Reshaping a nanobody against a molybdenum cofactor carrier

The target was a bacterial molybdenum cofactor carrier, and the binder was a nanobody of 121 residues. All structures and binding outcomes here came from computation, not from measurement.

The target sequence: MPTIERIRSGGQTGADRGALDAARDAGIPITGWCPRGGWAEDAPDPPGVRAAYPELTETDTDDPADRTIRNVRDADATLIVVPAEAWHSPGTDLTRQAALRLGRPVLTLADDDLAPVTAWLETVGCRELNVAGPRESQAPGIHARTREVVRRLLRE

The starting nanobody: EVQLVESGGGTVQPGGSLRLSCEVSGTSVVTYFEGWDRQAPGKQRELVATITSDDYTRYADSVKGRFAISRDKDKNTVYLEMNNLKPEDTAVYYCDVFYLFYRDGSTAFSWGQGTQVTVSS

Modelled complex:
Amino acid sequence: MPTIERIRSGGQTGADRGALDAARDAGIPITGWCPRGGWAEDAPDPPGVRAAYPELTETDTDDPADRTIRNVRDADATLIVVPAEAWHSPGTDLTRQAALRLGRPVLTLADDDLAPVTAWLETVGCRELNVAGPRESQAPGIHARTREVVRRLLRE
Amino acid sequence: EVQLVESGGGTVQPGGSLRLSCEVSGTSVVTYFEGWDRQAPGKQRELVATITSDDYTRYADSVKGRFAISRDKDKNTVYLEMNNLKPEDTAVYYCDVFYLFYRDGSTAFSWGQGTQVTVSS
């Protein structure tokens, strides 16, 4: 198994939060950029997500895209967890484009087969993994799914 | 719709310098990445330099240390300073931008028409 030492995300509901929760369950440090005020759809008022996830650092803008770009930039690799292979959103498009333009490894996981993910993490030599994907409101159940994916990656 | 207009190209001798400019116009967008690609005859288009909304920069290995990307947010203009130019730098240079429309939150990636840079003895 790759030696993931830190999990990074933007703190939003859904995939972001699932990854942070899995890291905590496993005793793995977390980090990440979040919007000014810690905004997330379930935590709209400052300190937002930082009330429960003080490890996150706010950007100086309200725009979640800036934290998304910074999280891709600052990680060794980015895993995007989505509910289906053809799933598409402005947020996941931004994450993929950020990875491509910044020369960072990126992989999208749309199924339950983690073998390609594990192999990819080993090839990259990933120690700090950024995890991204839809908000819970966009893809109900993605939080639990991402939490399980990351739990398995961190044990294996 | 976003419009991109490149300028500043030309012919220079090896070792020379040029400064490319790209004016980005259009209302109701947020730009996230701005950059420069190039395409030499018979070759695939390649990334030269990119700059993020928080001013992080990245360069192709072939131009690192010789080229510098910057921008003036007040003028919505992206620059590429090209120093110590080599014949291998001969190409059409394209300004590019990744942006989001305020109107509906959709994203797009656009390029300009390009400006020719020729480095020859």

The site lay mostly on helices, where the target's greasy I69, L94 and L102 sat among charged residues such as D66, R70, R73 and R101. The nanobody, numbered sequentially along its chain, met it with all three binding loops: Y32 and F33 in CDR1, several residues from T50 to R58 in CDR2, and D96, F98, T107 and F109 in CDR3. Each mutant was made from the best design so far and compared with it.

The first mutant changed D to A at position 54 in CDR2 and G to D at position 105 in CDR3. Here the changes raised predicted binding, and both were kept. D54 had formed salt bridges with the target's R70 and R73, whereas alanine rested on I69, and the binder's Y56 gained contact with I69 and R70. The framework's D37 lost its salt bridge to the target's R101, and position 105 still only grazed P90. Close nonpolar packing may have outweighed charge pairs, which water competes for.

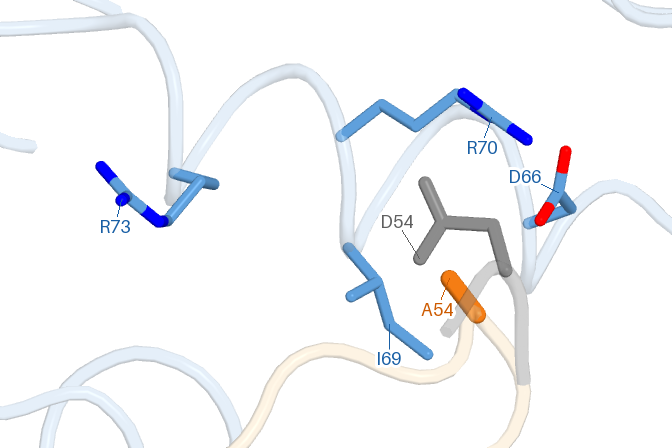
D to A at position 54 near D66, I69, R70 and R73, with the old side chain gray, the new one orange and target residues blue. Only one of the repeated predictions is pictured each time, with dashes for its possible hydrogen bonds; only those that persist from model to model count as bonds in the text.

Next came E to D at position 34 in CDR1 and Y to W at position 56. This variant was judged likely to bind far less avidly, and was dropped. E34 had only brushed the target's R101, while Y56 had lain against I69, R70, R73 and L102. Tryptophan may have been too bulky, but the mutant could not be placed reliably, leaving the cause open.

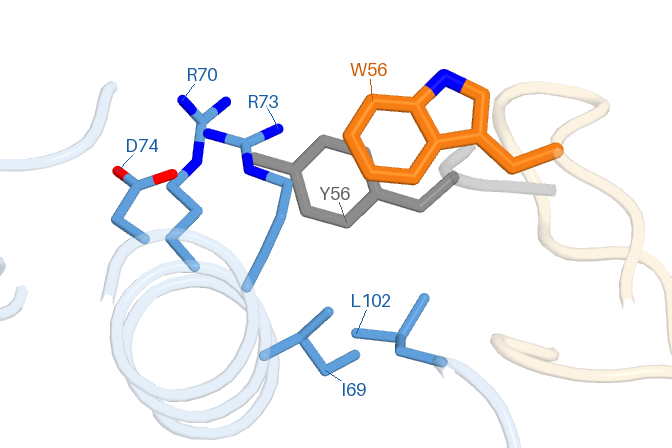
Y to W at position 56, with the target's I69, R70, R73 and L102.

Changing E to T at position 34 and F to D at position 101 in CDR3 gave a keeper, predicted to bind better. Neither new residue held a lasting contact, though the binder's F109 now leaned on the target's Q97. The contacts did not clearly explain the gain.

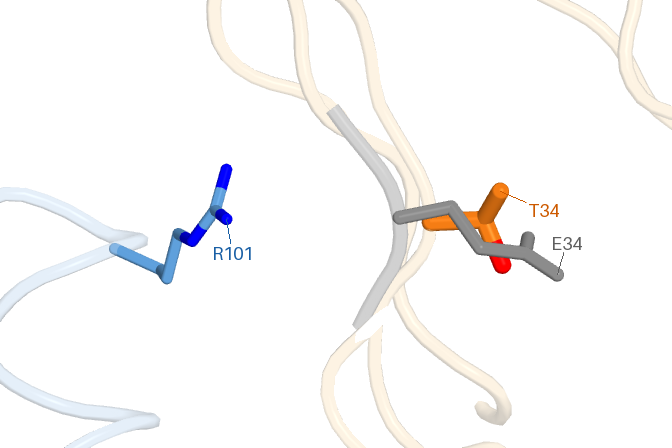
E to T at position 34, beside the target's R101.

The following mutant combined Y to F at position 32, T to S at position 52 and R to G at position 58. Computationally, it compared favorably and became the best design so far. F32 covered the target's A65 and L94 just as tyrosine had, and S52 kept I69 but let go of L102. Glycine gave up R58's hydrogen bonds to the target backbone and most of its packing. Meanwhile the binder's L47 settled against the target's R101, Y56 hydrogen-bonded to R70 and R73, and F33 slipped off L94 and Q97. Removing a positive charge near the target's R101 may have helped.

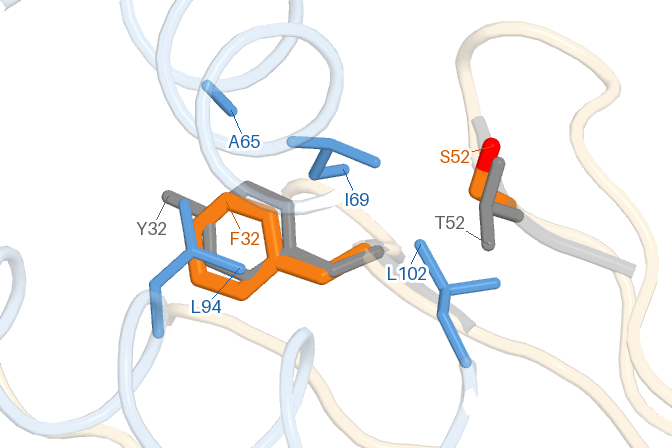
Y to F at position 32 and T to S at position 52, with the target's A65, I69, L94 and L102.

Following V to I at position 29 and Y to V at position 56, the modelled complex showed improved binding, and both were carried forward. Position 29 stayed off the target. Valine sacrificed the tyrosine's hydrogen bonds but nestled against I69, R73 and L102, while the binder's F33 regained L94 and A54 met D66. A compact nonpolar side chain seemed to suit this patch.

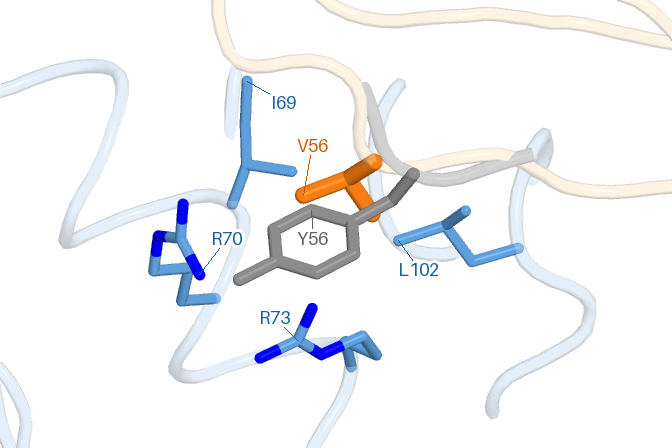
Y to V at position 56, among the target's I69, R70, R73 and L102.

Due to F to A at position 33, T to S at position 57 and F to Y at position 98, the predicted interaction was badly undermined, and the mutant was discarded. No dependable binding arrangement emerged. F33 had spanned the target's I69, L94, A98 and R101, F98 had covered D93, L94 and Q97, and T57 had hardly reached L102. Alanine would remove a central ring and tyrosine would add a polar hydroxyl, so either could have hurt.

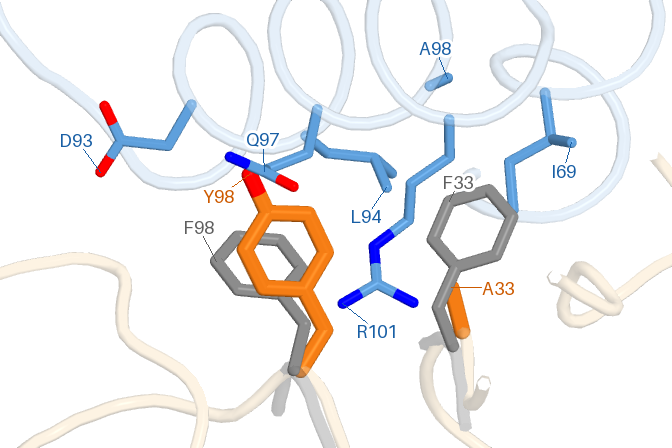
F to Y at position 98 and F to A at position 33, laid onto the earlier design's pose near the target's I69, L94, Q97 and R101.

Then came V to E at position 56 and D to E at position 96. Here predicted binding fell sharply, and neither was kept. E56 retained valine's partners and added a salt bridge to the target's R73, while E96 preserved the bridge to R101. The binder's F109 gained contact with R101, but F33 lost L94. A charge beside I69 and L102 may have been costly, or the longer acid at 96 may have shifted the fit.

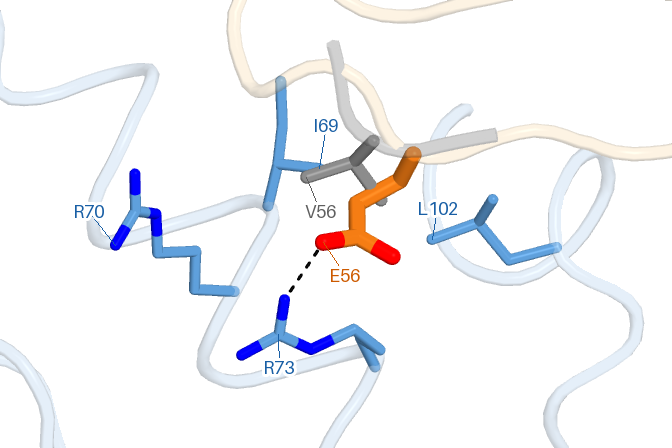
V to E at position 56, with the target's I69, R70, R73 and L102.

The variant with T to I at position 31 and R to A at position 103 was expected to bind about as well as the best design so far, which stayed in place. Neither binder position held on to the target before or after, consistent with the lack of effect.

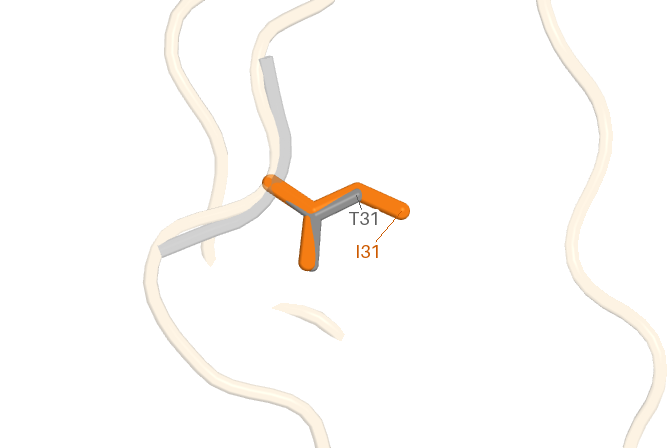
T to I at position 31, with no target residue close enough to be drawn.

Changing F to E at position 33 and F to L at position 98 gave a mutant to drop, predicted to bind far worse. It found no trustworthy position on the target. Glutamate put a charge where a ring had covered I69, L94 and A98, and leucine lacked the flat face that had lain on D93, L94 and Q97. Both were plausible causes.

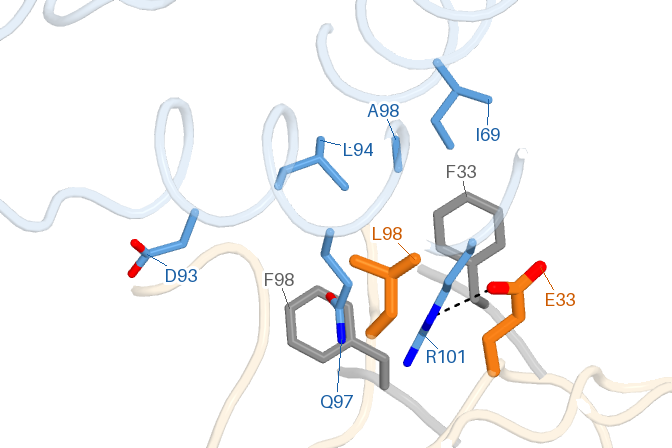
F to L at position 98 and F to E at position 33, with the target's I69, L94, Q97 and R101.

Computationally, the binder carrying V to Y at position 56 and D to Q at position 96 compared unfavorably, and it was set aside. The restored tyrosine reached the target's R70 again and hydrogen-bonded to R73, but the binder's F33 lost L94. Neutral Q96 offered R101 a hydrogen bond in place of a salt bridge. The larger ring, the missing charge or both may have been responsible.

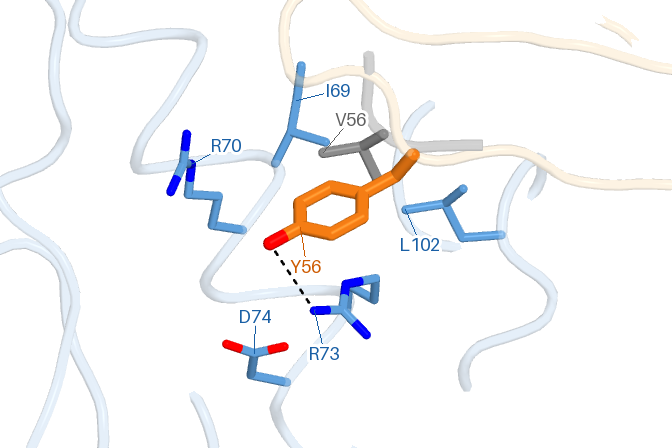
V to Y at position 56, near the target's I69, R70, R73 and L102.

Following T to D at position 34, T to K at position 107 and F to H at position 109, the complex showed severely impaired predicted binding, and the changes were rejected. Its arrangement was too uncertain to read. T107 had fitted against the target's P90 and D93, hydrogen-bonding to the latter, and a long lysine might not reproduce that. F109 had rested on Q97. Aspartate at 34 was also suspect, having appeared in an earlier mutant that could not be placed.

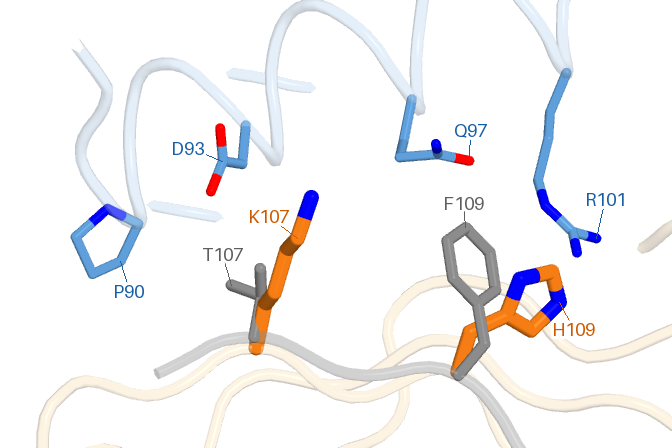
T to K at position 107 and F to H at position 109, with the target's P90, D93, Q97 and R101.

Due to G to E at position 58 and D to E at position 96, the modelled interaction was greatly weakened, so neither stayed. E58 pressed on the target's R101 and L102, and E96 still bridged to R101. However, the binder's T50 lost its hydrogen bond to that arginine. As with the previous E96 mutant, F109 met R101 and F33 left L94, suggesting that the longer acid disturbed the fit, although it was never tested alone.

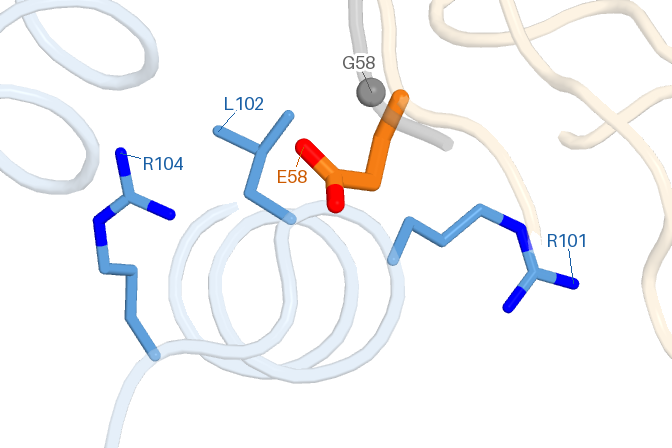
G to E at position 58, beside the target's R101, L102 and R104.

Another mutant changed F to W at position 33 and A to D at position 54. Here predicted binding dropped steeply, and the pair was abandoned. No convincing complex formed. A54 had sat against the target's D66, where aspartate could now face repulsion, though the starting design had accommodated it. Tryptophan may have overfilled the space between I69, L94, A98 and R101.

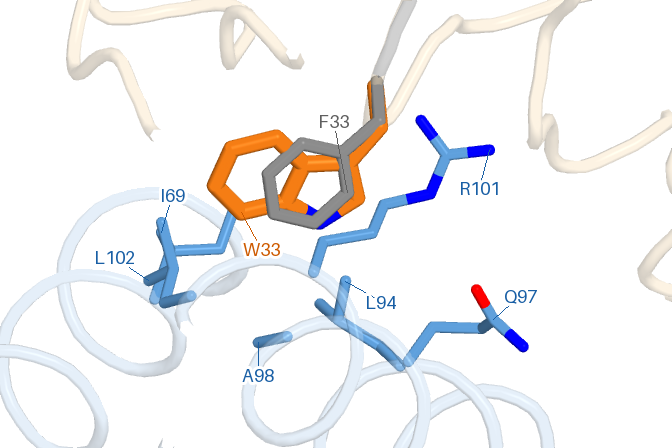
F to W at position 33, laid onto the earlier design's pose among the target's I69, L94, A98 and R101.

The variant with V to I at position 56 and S to T at position 106 was predicted to bind about equally well, and was not adopted. Isoleucine kept valine's contacts and extended to the target's R70, while position 106 remained unengaged. The patch apparently accepted either branched side chain.

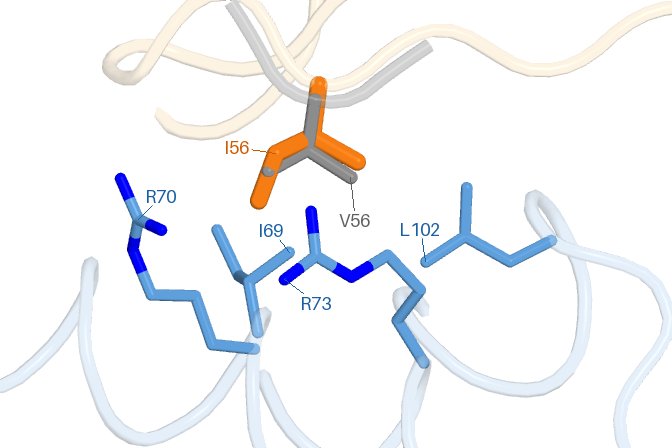
V to I at position 56, with the target's I69, R70, R73 and L102.

Changing V to K at position 30 and F to T at position 109 gave a keeper, computed to bind better. Valine had made no lasting contact, but lysine reached the target's D63, in a loop, and formed a salt bridge. T109 only skimmed Q97 and R101, so the ring that had leaned on Q97 seemed dispensable. The new charge pair was a likely contributor.

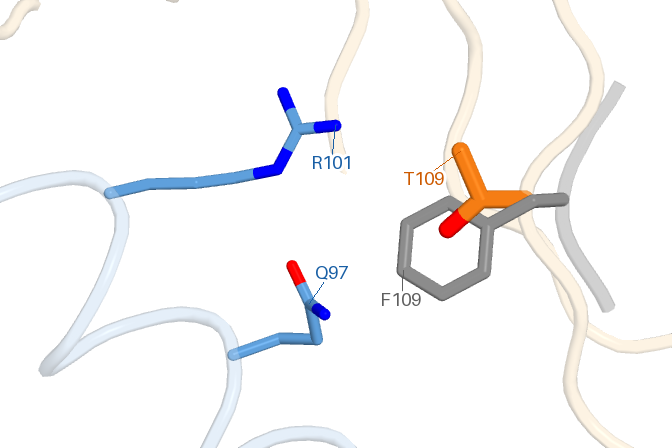
F to T at position 109, near the target's Q97 and R101.

Then came K to S at position 30, F to S at position 98 and D to V at position 105. Computationally, this mutant compared very unfavorably, and it was dropped. S30 lost the bridge to the target's D63. S98 traded packing on D93, L94 and Q97 for a hydrogen bond to R101, and the binder's F33 came off L94. Position 105 still just grazed P90, so the lost ring and charge pair were the likelier causes.

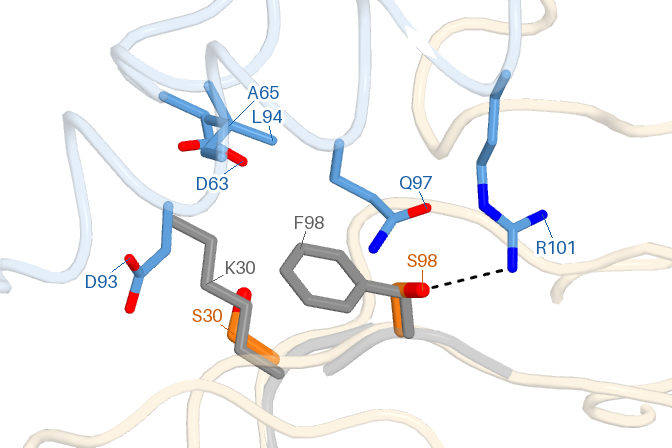
F to S at position 98 and K to S at position 30, with the target's D63, D93, L94, Q97 and R101.

The best design overall was the one that introduced K30 and T109. It also carried I29, F32, T34, S52, A54, V56, G58, D101 and D105, and was predicted to bind far better than the start, with a confidently modelled interface.

Its sequence: EVQLVESGGGTVQPGGSLRLSCEVSGTSIKTFFTGWDRQAPGKQRELVATISSADVTGYADSVKGRFAISRDKDKNTVYLEMNNLKPEDTAVYYCDVFYLDYRDDSTATSWGQGTQVTVSS

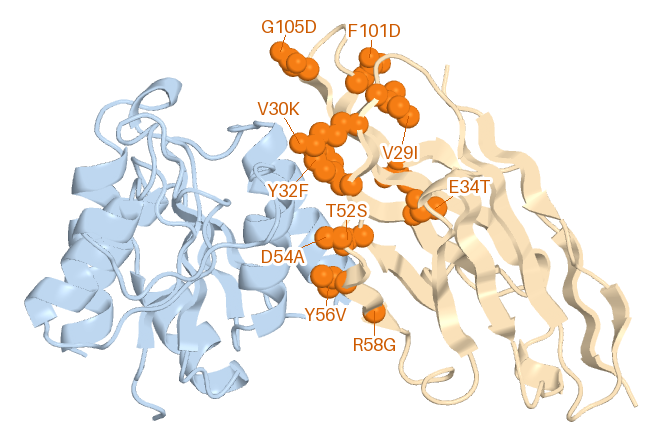
The whole final complex, with the target pale blue, the binder pale orange and side chains that differ from the start as orange spheres.

For this target, the predictions favored a nonpolar center, with binder phenylalanines at 32, 33 and 98 gathered around the target's L94 and F33 also reaching I69, A98 and R101. In CDR2 they favored small residues at 52, 54 and 58, and valine or isoleucine at 56 against I69 and L102. Polar support came from the binder's D96 and T50 holding the target's R101, T107 bonding to D93, and K30 pairing with D63.

They argued against replacing the binder's F33, F98 or D96, placing aspartate at 34, or putting a large ring or an acid at 56, although these changes always came with others and blame was uncertain. Extra salt bridges to the target's R70 and R73 were not enough to make a better design. The favored binder covered the greasy helical surface snugly and placed a few charges where they fitted.